# A nanobody against a maize lipid-transfer protein

The nanobody covered a largely hydrophobic surface of probable non-specific lipid-transfer protein 2 from Zea mays. The patch ran along a helical stretch of small residues, past a leucine and a phenylalanine, and across to an asparagine and a pair of tyrosines.

Target sequence: ANPCNPAQLTPCAGPALFGGAVPPACCAQLRAQQGCLCGYARSPNYGSYIRSPNAARLFAICNLPMPRCR

Starting nanobody: QVQLQESGGGLVQAGGSLRLSCTTSGRTSYVRYVSWFRQAPGEEREFVGAIDIIDGTLYYADSVKGRFTISRDNAKNTFYLQMNSLKTEDTAVYYCAAVDLRSRGELIIRFYWGQGTQVTVSS

A model of the two together, with the target as the first chain:
Amino acid sequence: ANPCNPAQLTPCAGPALFGGAVPPACCAQLRAQQGCLCGYARSPNYGSYIRSPNAARLFAICNLPMPRCR
Amino acid sequence: QVQLQESGGGLVQAGGSLRLSCTTSGRTSYVRYVSWFRQAPGEEREFVGAIDIIDGTLYYADSVKGRFTISRDNAKNTFYLQMNSLKTEDTAVYYCAAVDLRSRGELIIRFYWGQGTQVTVSS
């Protein structure tokens, strides 16, 4: 997606780390950056968060597909 | 770097209440969350709750919802965990942690931990 900007995913950090409500800004950024998510999933900085059960919850709440990454 | 110190732990009977404090100091400008975790002997550290210090959003583990409350005293950089209706299974060392969130070019998430304070709940 254009552009990939992981800093814009900050609204997702709390829900990804701790669960809880998912702000609309988080869903908007996940939707805008769908093409970037596999790159993030491979990153040592975010990979474990992207692959976590809390991340799966975020995608479900936002009505977005889990990224298929290889 | 941010430093944290917990206080307020002790011995309390089941059904009782206790308030823990966490004082933050040092470099706090990138701290986004202040959180509480606990660890019983032989177990992994367990999430208890957190507060987003920018927008005030509160997070609680299901096991403590309705019994524990997080609050902040902005004047003293102090965060509180009010623990009510305590149970023996709440016995643990309680840690506060600052979650440093850096977003320059990347989103980097770092935890900085306090030393812990013992909470013992007797029947």
């Amino acid at each position: 997606a254009n552009p990939c900007n992981p800093a814009q995913l900050t609204p997702c950090a709390g829900p990804a780390l701790f669960g809880g409500a998912v702000p609309p800004a988080c869903c908007a950024q996940l939707r805008a950056q769908q093409g970037c998510l596999c790159g993030y999933a491979r990153s040592p900085n975010y990979g474990s968060y992207i692959r976590s059960p809390n991340a799966a919850r975020l995608f479900a709440i936002c009505n977005l597909p889990m990224p298929r990454c290889r | 770097q941010v430093q944290l110190q917990e206080s307020g732990g002790g011995l309390v009977q089941a059904g009782g209440s206790l308030r823990l404090s966490c004082t933050t100091s040092g470099r706090t400008s990138y701290v986004r969350y202040v959180s509480w975790f606990r660890q019983a002997p032989g177990e992994e550290r367990e999430f208890v709750g957190a507060i987003d210090i920018i927008d005030g959003t509160l997070y609680y583990a299901d096991s403590v919802k309705g019994r524990f409350t997080i609050s902040r005293d902005n004047a003293k950089n102090t965060f509180y965990l009010q623990m009510n209706s305590l149970k023996t299974e709440d016995t643990a060392v309680y840690y506060c942690a600052a979650v440093d969130l850096r977003s320059r070019g990347e989103l980097i998430i770092r935890f900085y931990w306090g030393q812990g304070t013992q909470v013992t709940v007797s029947s």

Residues were numbered sequentially along each chain, without an antibody numbering scheme. All contacts and outcomes here were derived from computer-predicted structures evaluated at the interface, and none was measured.

In the starting model, binder Y33, S35, F47, A50 and Y59 surrounded target F18. Binder CDR3 covered the rest, with L101 on target A13, S103 on target A7, E106 at target N45, L107 on target Y46, I109 on target L17 and Y49, and F111 on target L17. Every mutation was in the binder. Each mutant was built from and compared with the reference, the best design up to that point, and only a mutant that improved on the reference replaced it.

## CDR1 and CDR3 along the helical face

Y30N+D100A+S103P slightly reduced predicted binding. Binder positions 30 and 100 had no stable contact with the target before or after, and proline lay against target A7 as serine had. Binder I109 lost target L17, while Y59 gained target G20. Proline may have constrained CDR3, but its effect was not isolated.

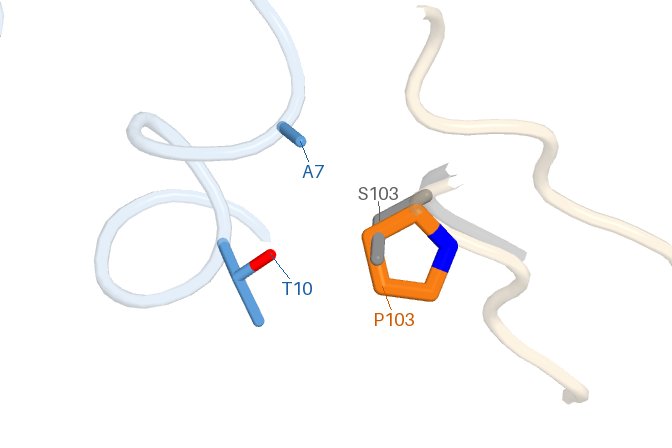
S103P beside target A7 and T10, with the old side chain in gray, the new one in orange and target residues in blue. Only one of the repeated predictions is pictured each time, with dashes for its possible hydrogen bonds; the text goes by what most predictions agree on, which may be fewer bonds.

Y33F+L107I left predicted binding about the same. In CDR1, phenylalanine kept the ring's packing against target A13, G14, L17 and F18, but lacked the hydroxyl that had hydrogen-bonded to the G14 backbone. In CDR3, I107 stayed against target Y46 and reached target P6. Its backbone hydrogen bond to target Y46 disappeared, while the backbone of binder I109 formed one to target N45, so gains and losses may have balanced.

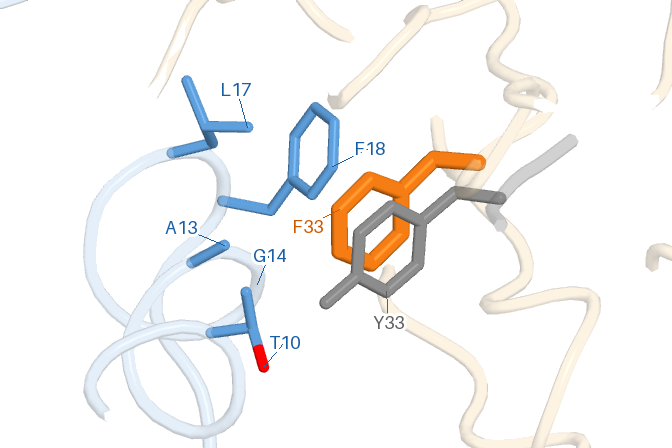
Y33F with target T10, A13, G14, L17 and F18.

Predicted binding was also essentially unchanged by I54G+V99I+D100S. Binder positions 54 and 100 stayed off the target. The larger I99 in CDR3 packed against target F18, which valine had only grazed, but binder S35 lost its contact with that ring. Binder L101 also left target A13, and the L107 backbone lost its hydrogen bond to target Y46.

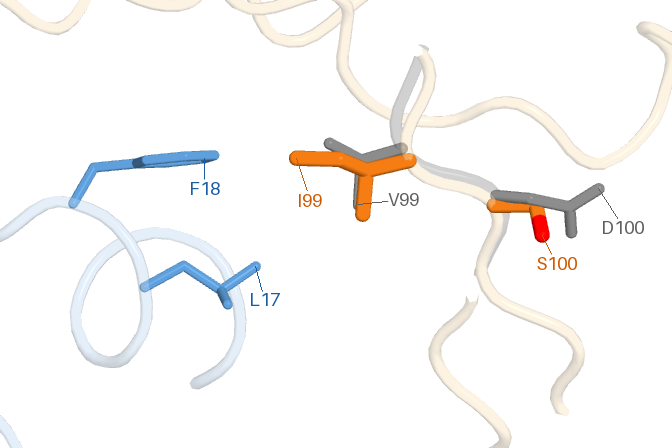
V99I and D100S near target L17 and F18.

V34I+D100V+S103A made no appreciable difference to predicted binding. Of these binder positions only 103 touched the target, and alanine met target A7 as serine had, suggesting that the hydroxyl was dispensable. Binder residues 107 to 109 added packing against target P6, N45 and Y46, though the backbone hydrogen bond to Y46 and contacts with target A13 and G19 were lost.

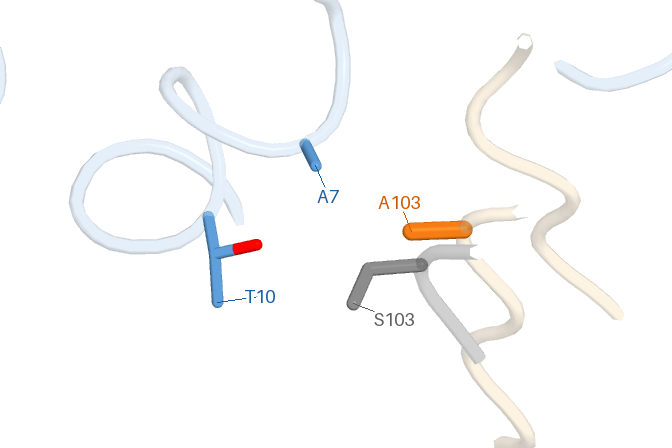
S103A beside target A7 and T10.

## The aromatic residues around target F18

Y33F+F111W improved predicted binding, and this mutant became the reference. Binder F33 again kept its packing without the hydrogen bond to target G14. In CDR3, F111 had rested on target L17, whereas W111 packed against target F18 and hydrogen-bonded to target Y49. Binder L107 gained target P6, and the backbone hydrogen bond to target Y46 gave way to one from I109 to target N45. An indole offers both a broad hydrophobic face and an NH donor, which plausibly suited this site, although neither mutation was tested alone.

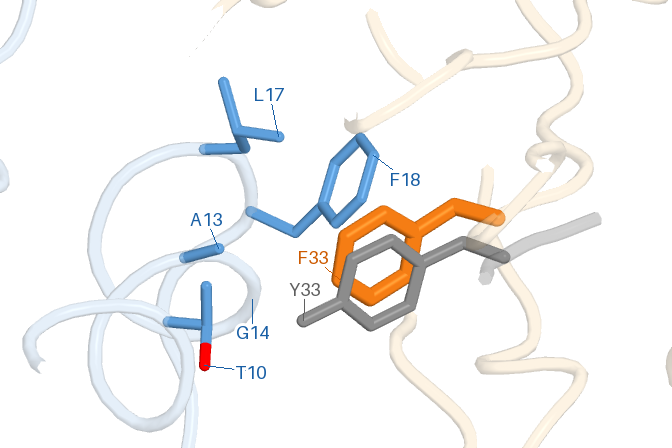
Y33F facing target T10, A13, G14, L17 and F18.

F33S+Y59I sharply reduced predicted binding. The rings of binder F33 in CDR1 and Y59 in CDR2 had both covered target G14 and F18. Without them the nanobody could not be placed reliably, so no new contacts could be assigned. The loss of so much aromatic surface was a likely cause, with each mutation's share unknown.

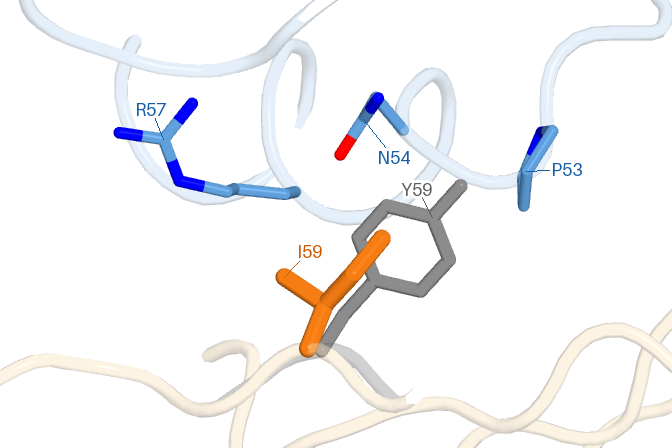
Y59I with target P53, N54 and R57, the old binder superimposed on the new pose.

## The outer CDR positions and CDR3 near target Y46

With S29E+L107I+I108N, predicted binding was reduced. Binder position 29 remained clear of the target, and position 108 only brushed target N45 in either form. Binder I107 kept target Y46 but exchanged target P6 for A7, which binder S103 no longer touched. The backbone hydrogen bond from I109 to target N45 was also lost, suggesting a less favorable seating of CDR3.

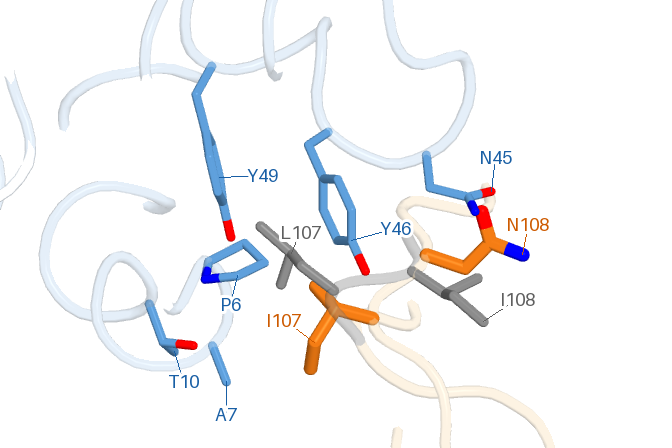
L107I and I108N with target P6, A7, T10, N45, Y46 and Y49.

Y30H+I53T left predicted binding effectively unchanged. Neither position, in CDR1 and CDR2 respectively, made a lasting contact before or after, which fitted their tolerance of more polar side chains. Elsewhere, binder Y59 gained target G20, while L101 lost target T10 and I109 lost target Y46.

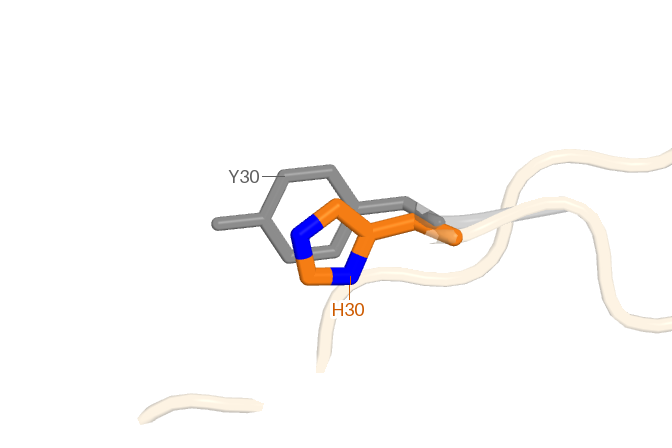
Y30H, with no target residue near enough to be drawn.

L101I+S103A+I108N slightly improved predicted binding, and all three CDR3 mutations were carried forward. Binder L101 had packed against target T10, whereas I101 only skimmed target T10 and A13. Binder A103 kept target A7, N108 remained at the fringe of target N45, and I109 lost target Y46. These contacts did not explain the small gain.

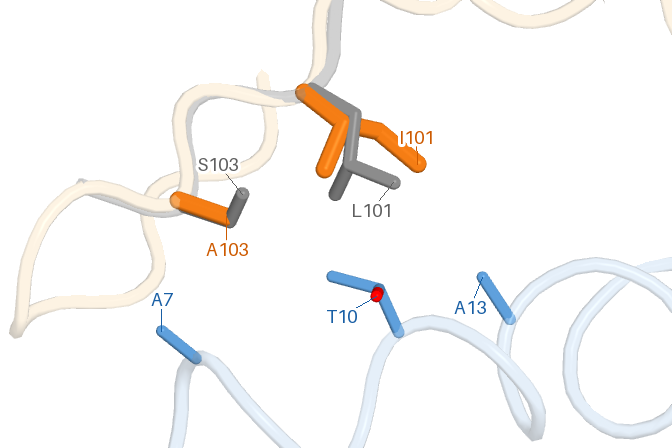
S103A and L101I near target A7, T10 and A13.

Predicted binding improved with E106D, which joined the reference. By this stage the CDR3 glutamate had only marginal contact with target P6 and A7. Aspartate instead hydrogen-bonded to target Y46. The charge was the same, so the benefit probably came from geometry: a side chain shorter by one methylene appeared to hold the carboxylate where the tyrosine could reach it.

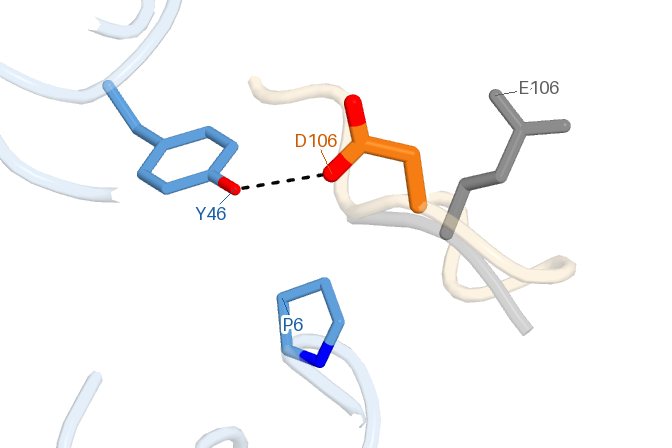
E106D beside target P6 and Y46.

## CDR1 at target G14 and the CDR3 loop

F33Y+L107Y+W111Y greatly reduced predicted binding. Binder Y33 regained the hydrogen bond to target G14 but lost target L17, and Y107 traded target P6 for A7 while staying on Y46. Binder Y111 scarcely reached target L17 and F18, both of which tryptophan had covered in the reference, and made no hydrogen bond to target Y49. The bond from binder D106 to target Y46 also vanished. Both ends of the interface were disturbed, and no single mutation could be blamed.

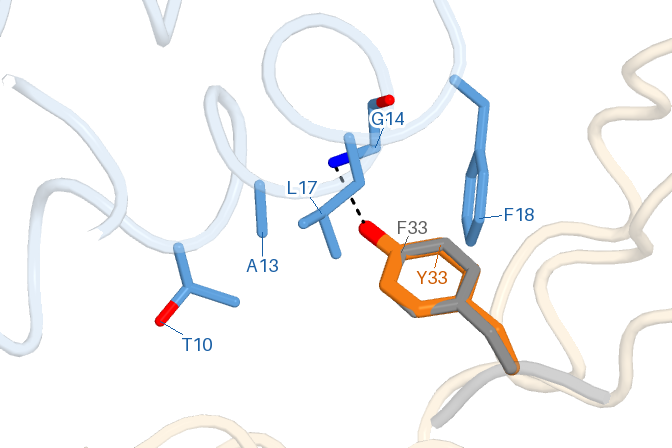
F33Y with target T10, A13, G14, L17 and F18.

D100V+N108I reduced predicted binding. Binder position 100 still had no stable contact, and I108 only grazed target N45, as asparagine had. Neighboring CDR3 residues even gained packing against target P6, A7 and Y46, so the contacts did not account for the decline. Both mutations put a hydrophobic side chain where the target offered little to bury it against.

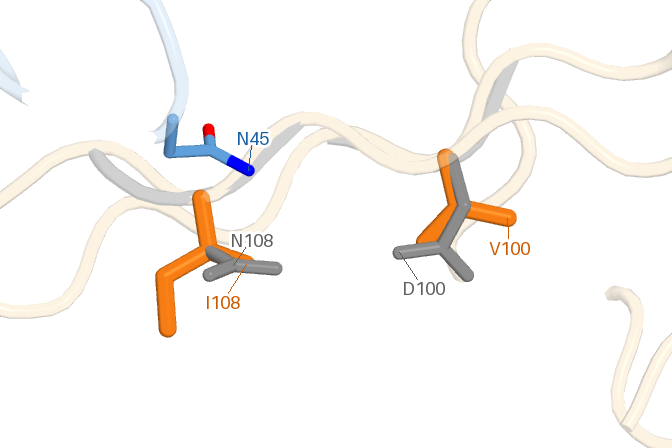
N108I and D100V with target N45.

Predicted binding also fell with F33Y+D106E, which restored two starting residues. Binder Y33 kept the ring's packing and added the hydrogen bond to target G14. The longer E106 lost the hydrogen bond to target Y46 and found no other steady partner. This agreed with the earlier single mutation at position 106, although the tyrosine may have contributed.

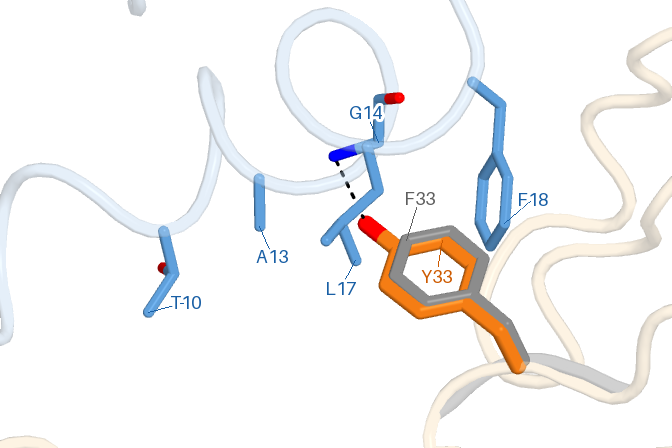
F33Y against target T10, A13, G14, L17 and F18.

The CDR1 pair F33Y+V34M reduced predicted binding. Binder position 34 had no stable target contact as valine or methionine, and Y33 kept all the packing of phenylalanine while bonding to the backbone of target G14. No lost contact explained the result. The hydroxyl may have cost as much to desolvate as its bond returned, or methionine may have disturbed the nanobody's own packing.

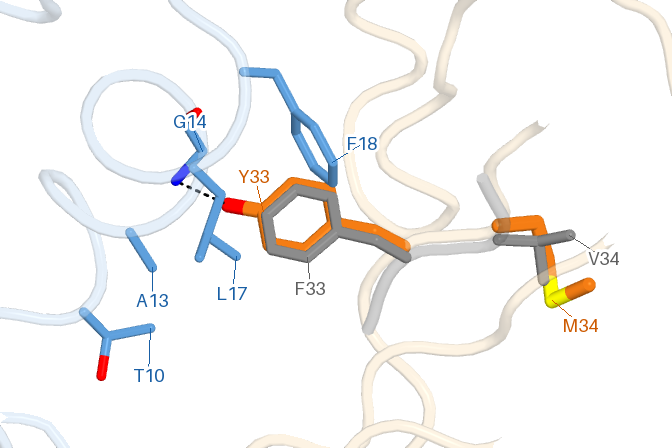
F33Y and V34M near target T10, A13, G14, L17 and F18.

N108I on its own reduced predicted binding. Either side chain made only glancing contact with target N45, but with isoleucine the hydrogen bond from binder D106 to target Y46 was lost. This isolated a preference for asparagine in the current reference, perhaps through an effect on loop shape or solvation. The lost bond was unlikely to be the whole reason, since D100V+N108I had kept it and still fared worse.

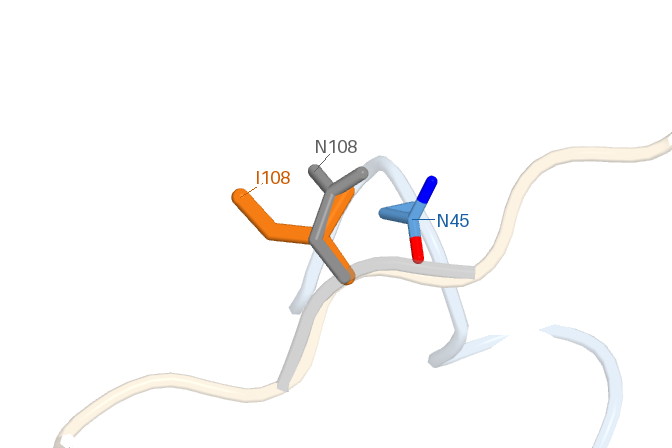
N108I beside target N45.

Y30G+F33Y caused a large reduction in predicted binding. Binder position 30 remained off the target, while Y33 bonded to target G14 and lost target L17. The CDR3 contacts were rearranged: R102 formed hydrogen bonds to target T10 and the backbone of A7, but A103 left target A7, and the bonds from D106 to target Y46 and from I109 to target N45 disappeared. Glycine may have loosened CDR1 and the loop beside it, though this was not tested separately.

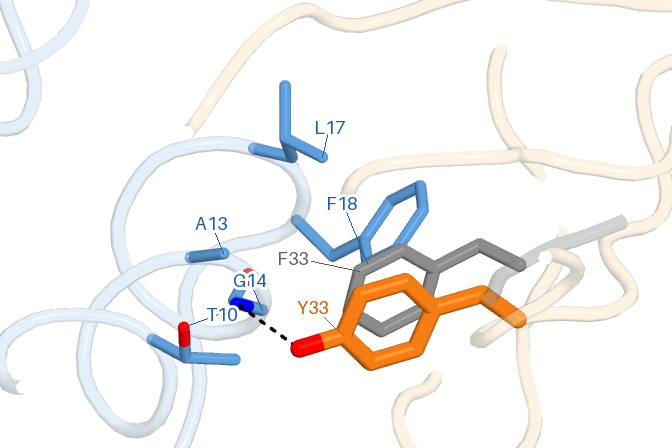
F33Y alongside target T10, A13, G14, L17 and F18.

## The target surface from P6 to F18

Predicted binding dropped steeply with G105F. The CDR3 glycine had lain just within reach of target N5, P6 and A7. Phenylalanine packed against target P6, L9, Y46, Y49 and I50, but the nanobody shifted on the target. Binder R32 gained hydrogen bonds to target T10, while A103 lost target A7, Y59 traded target G19 for P15, and D106 lost its bond to target Y46. The ring apparently found room only by displacing a better arrangement.

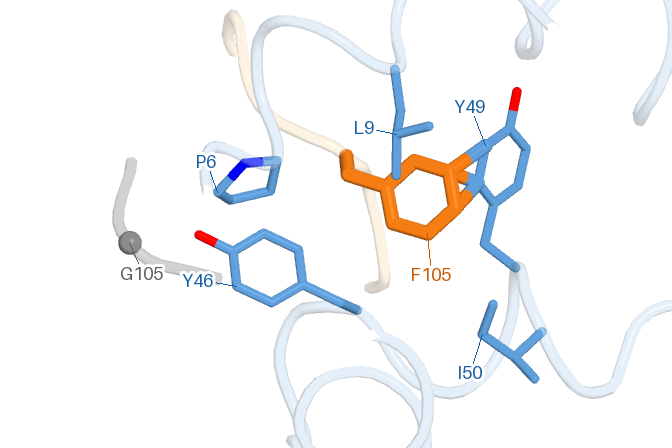
G105F with target P6, L9, Y46, Y49 and I50, the old binder superimposed on the new pose.

R32H+F33L+W111L strongly reduced predicted binding. Binder R32 had hardly touched target T10, but F33 and W111 had both covered target L17 and F18, with W111 also bonding to target Y49. The mutant gave no dependable placement from which to read contacts. Leucine probably could not replace the broad, flat rings, although an effect of R32H was not excluded.

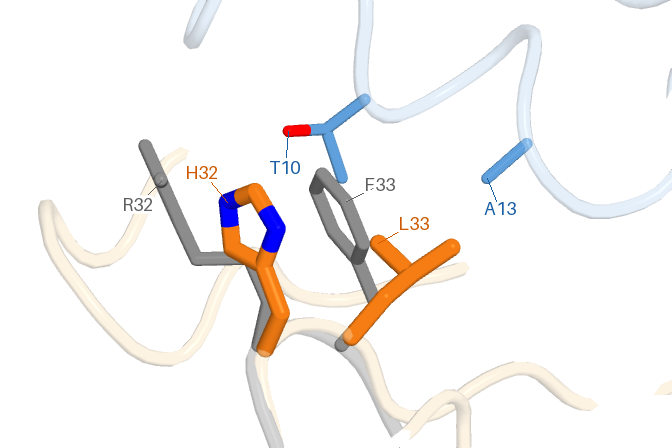
F33L and R32H with target T10 and A13, the old binder superimposed on the new pose.

A103I reduced predicted binding. Isoleucine in CDR3 touched target A7 just as alanine had, and binder D106 gained packing against target Y46, so the contacts showed no obvious defect. A bulky, branched side chain may have fitted less comfortably at a site that had accepted serine and alanine.

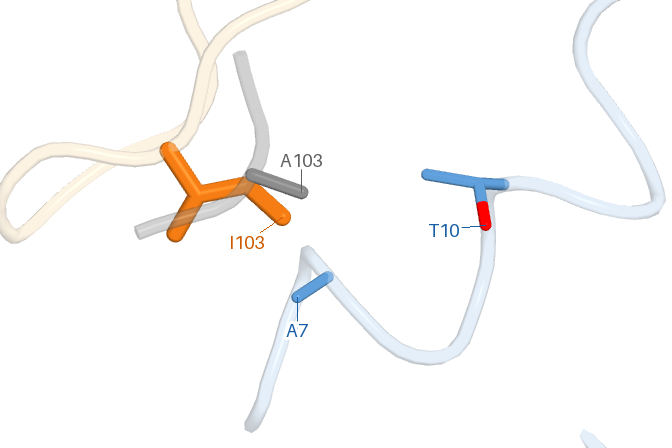
A103I beside target A7 and T10.

## The interface as a whole

The best design overall was Y33F+L101I+S103A+E106D+I108N+F111W. Its predicted binding was greatly improved over the start, and its interface was modelled with moderate confidence.

Final nanobody: QVQLQESGGGLVQAGGSLRLSCTTSGRTSYVRFVSWFRQAPGEEREFVGAIDIIDGTLYYADSVKGRFTISRDNAKNTFYLQMNSLKTEDTAVYYCAAVDIRARGDLNIRWYWGQGTQVTVSS

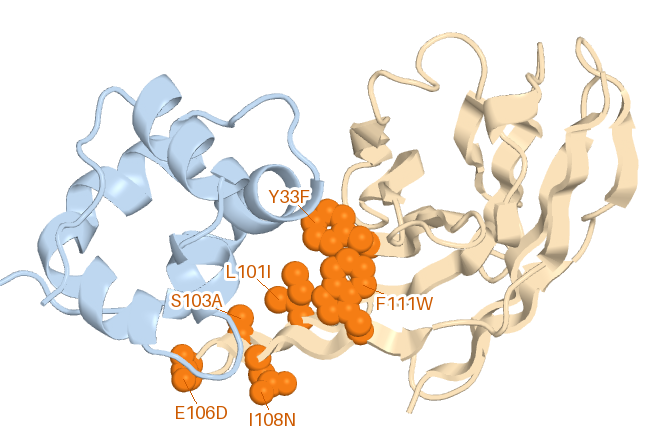
The whole final complex, with the target in pale blue, the binder in pale orange and side chains that differ from the start as orange spheres.

The predictions favored an aromatic enclosure around target F18, built from binder F33, F47, Y59 and W111 and lined by the small S35 and A50. Tryptophan at 111 combined packing on target L17 and F18 with a hydrogen bond to target Y49. Position 33 did best with an aromatic ring across target A13, G14, L17 and F18. Every return to tyrosine there accompanied weaker predicted binding, but always alongside other mutations, so the preference for phenylalanine remained tentative.

Along CDR3, the predictions favored a small residue at 103 against target A7, glycine at 105, and aspartate at 106 to hydrogen-bond to target Y46. They also favored asparagine over isoleucine at 108, despite its minimal contact. Binder L107 supplied hydrophobic packing against target P6 and Y46, and I109 lay on target Y49 while its backbone bonded to target N45.

The models argued against bulk at binder positions 103 and 105, against lengthening the acid at 106, and against replacing the central aromatic residues together with smaller side chains. Added contacts often brought no predicted gain, and the favored design kept the rings around target F18 while holding CDR3 against target N45 and Y46.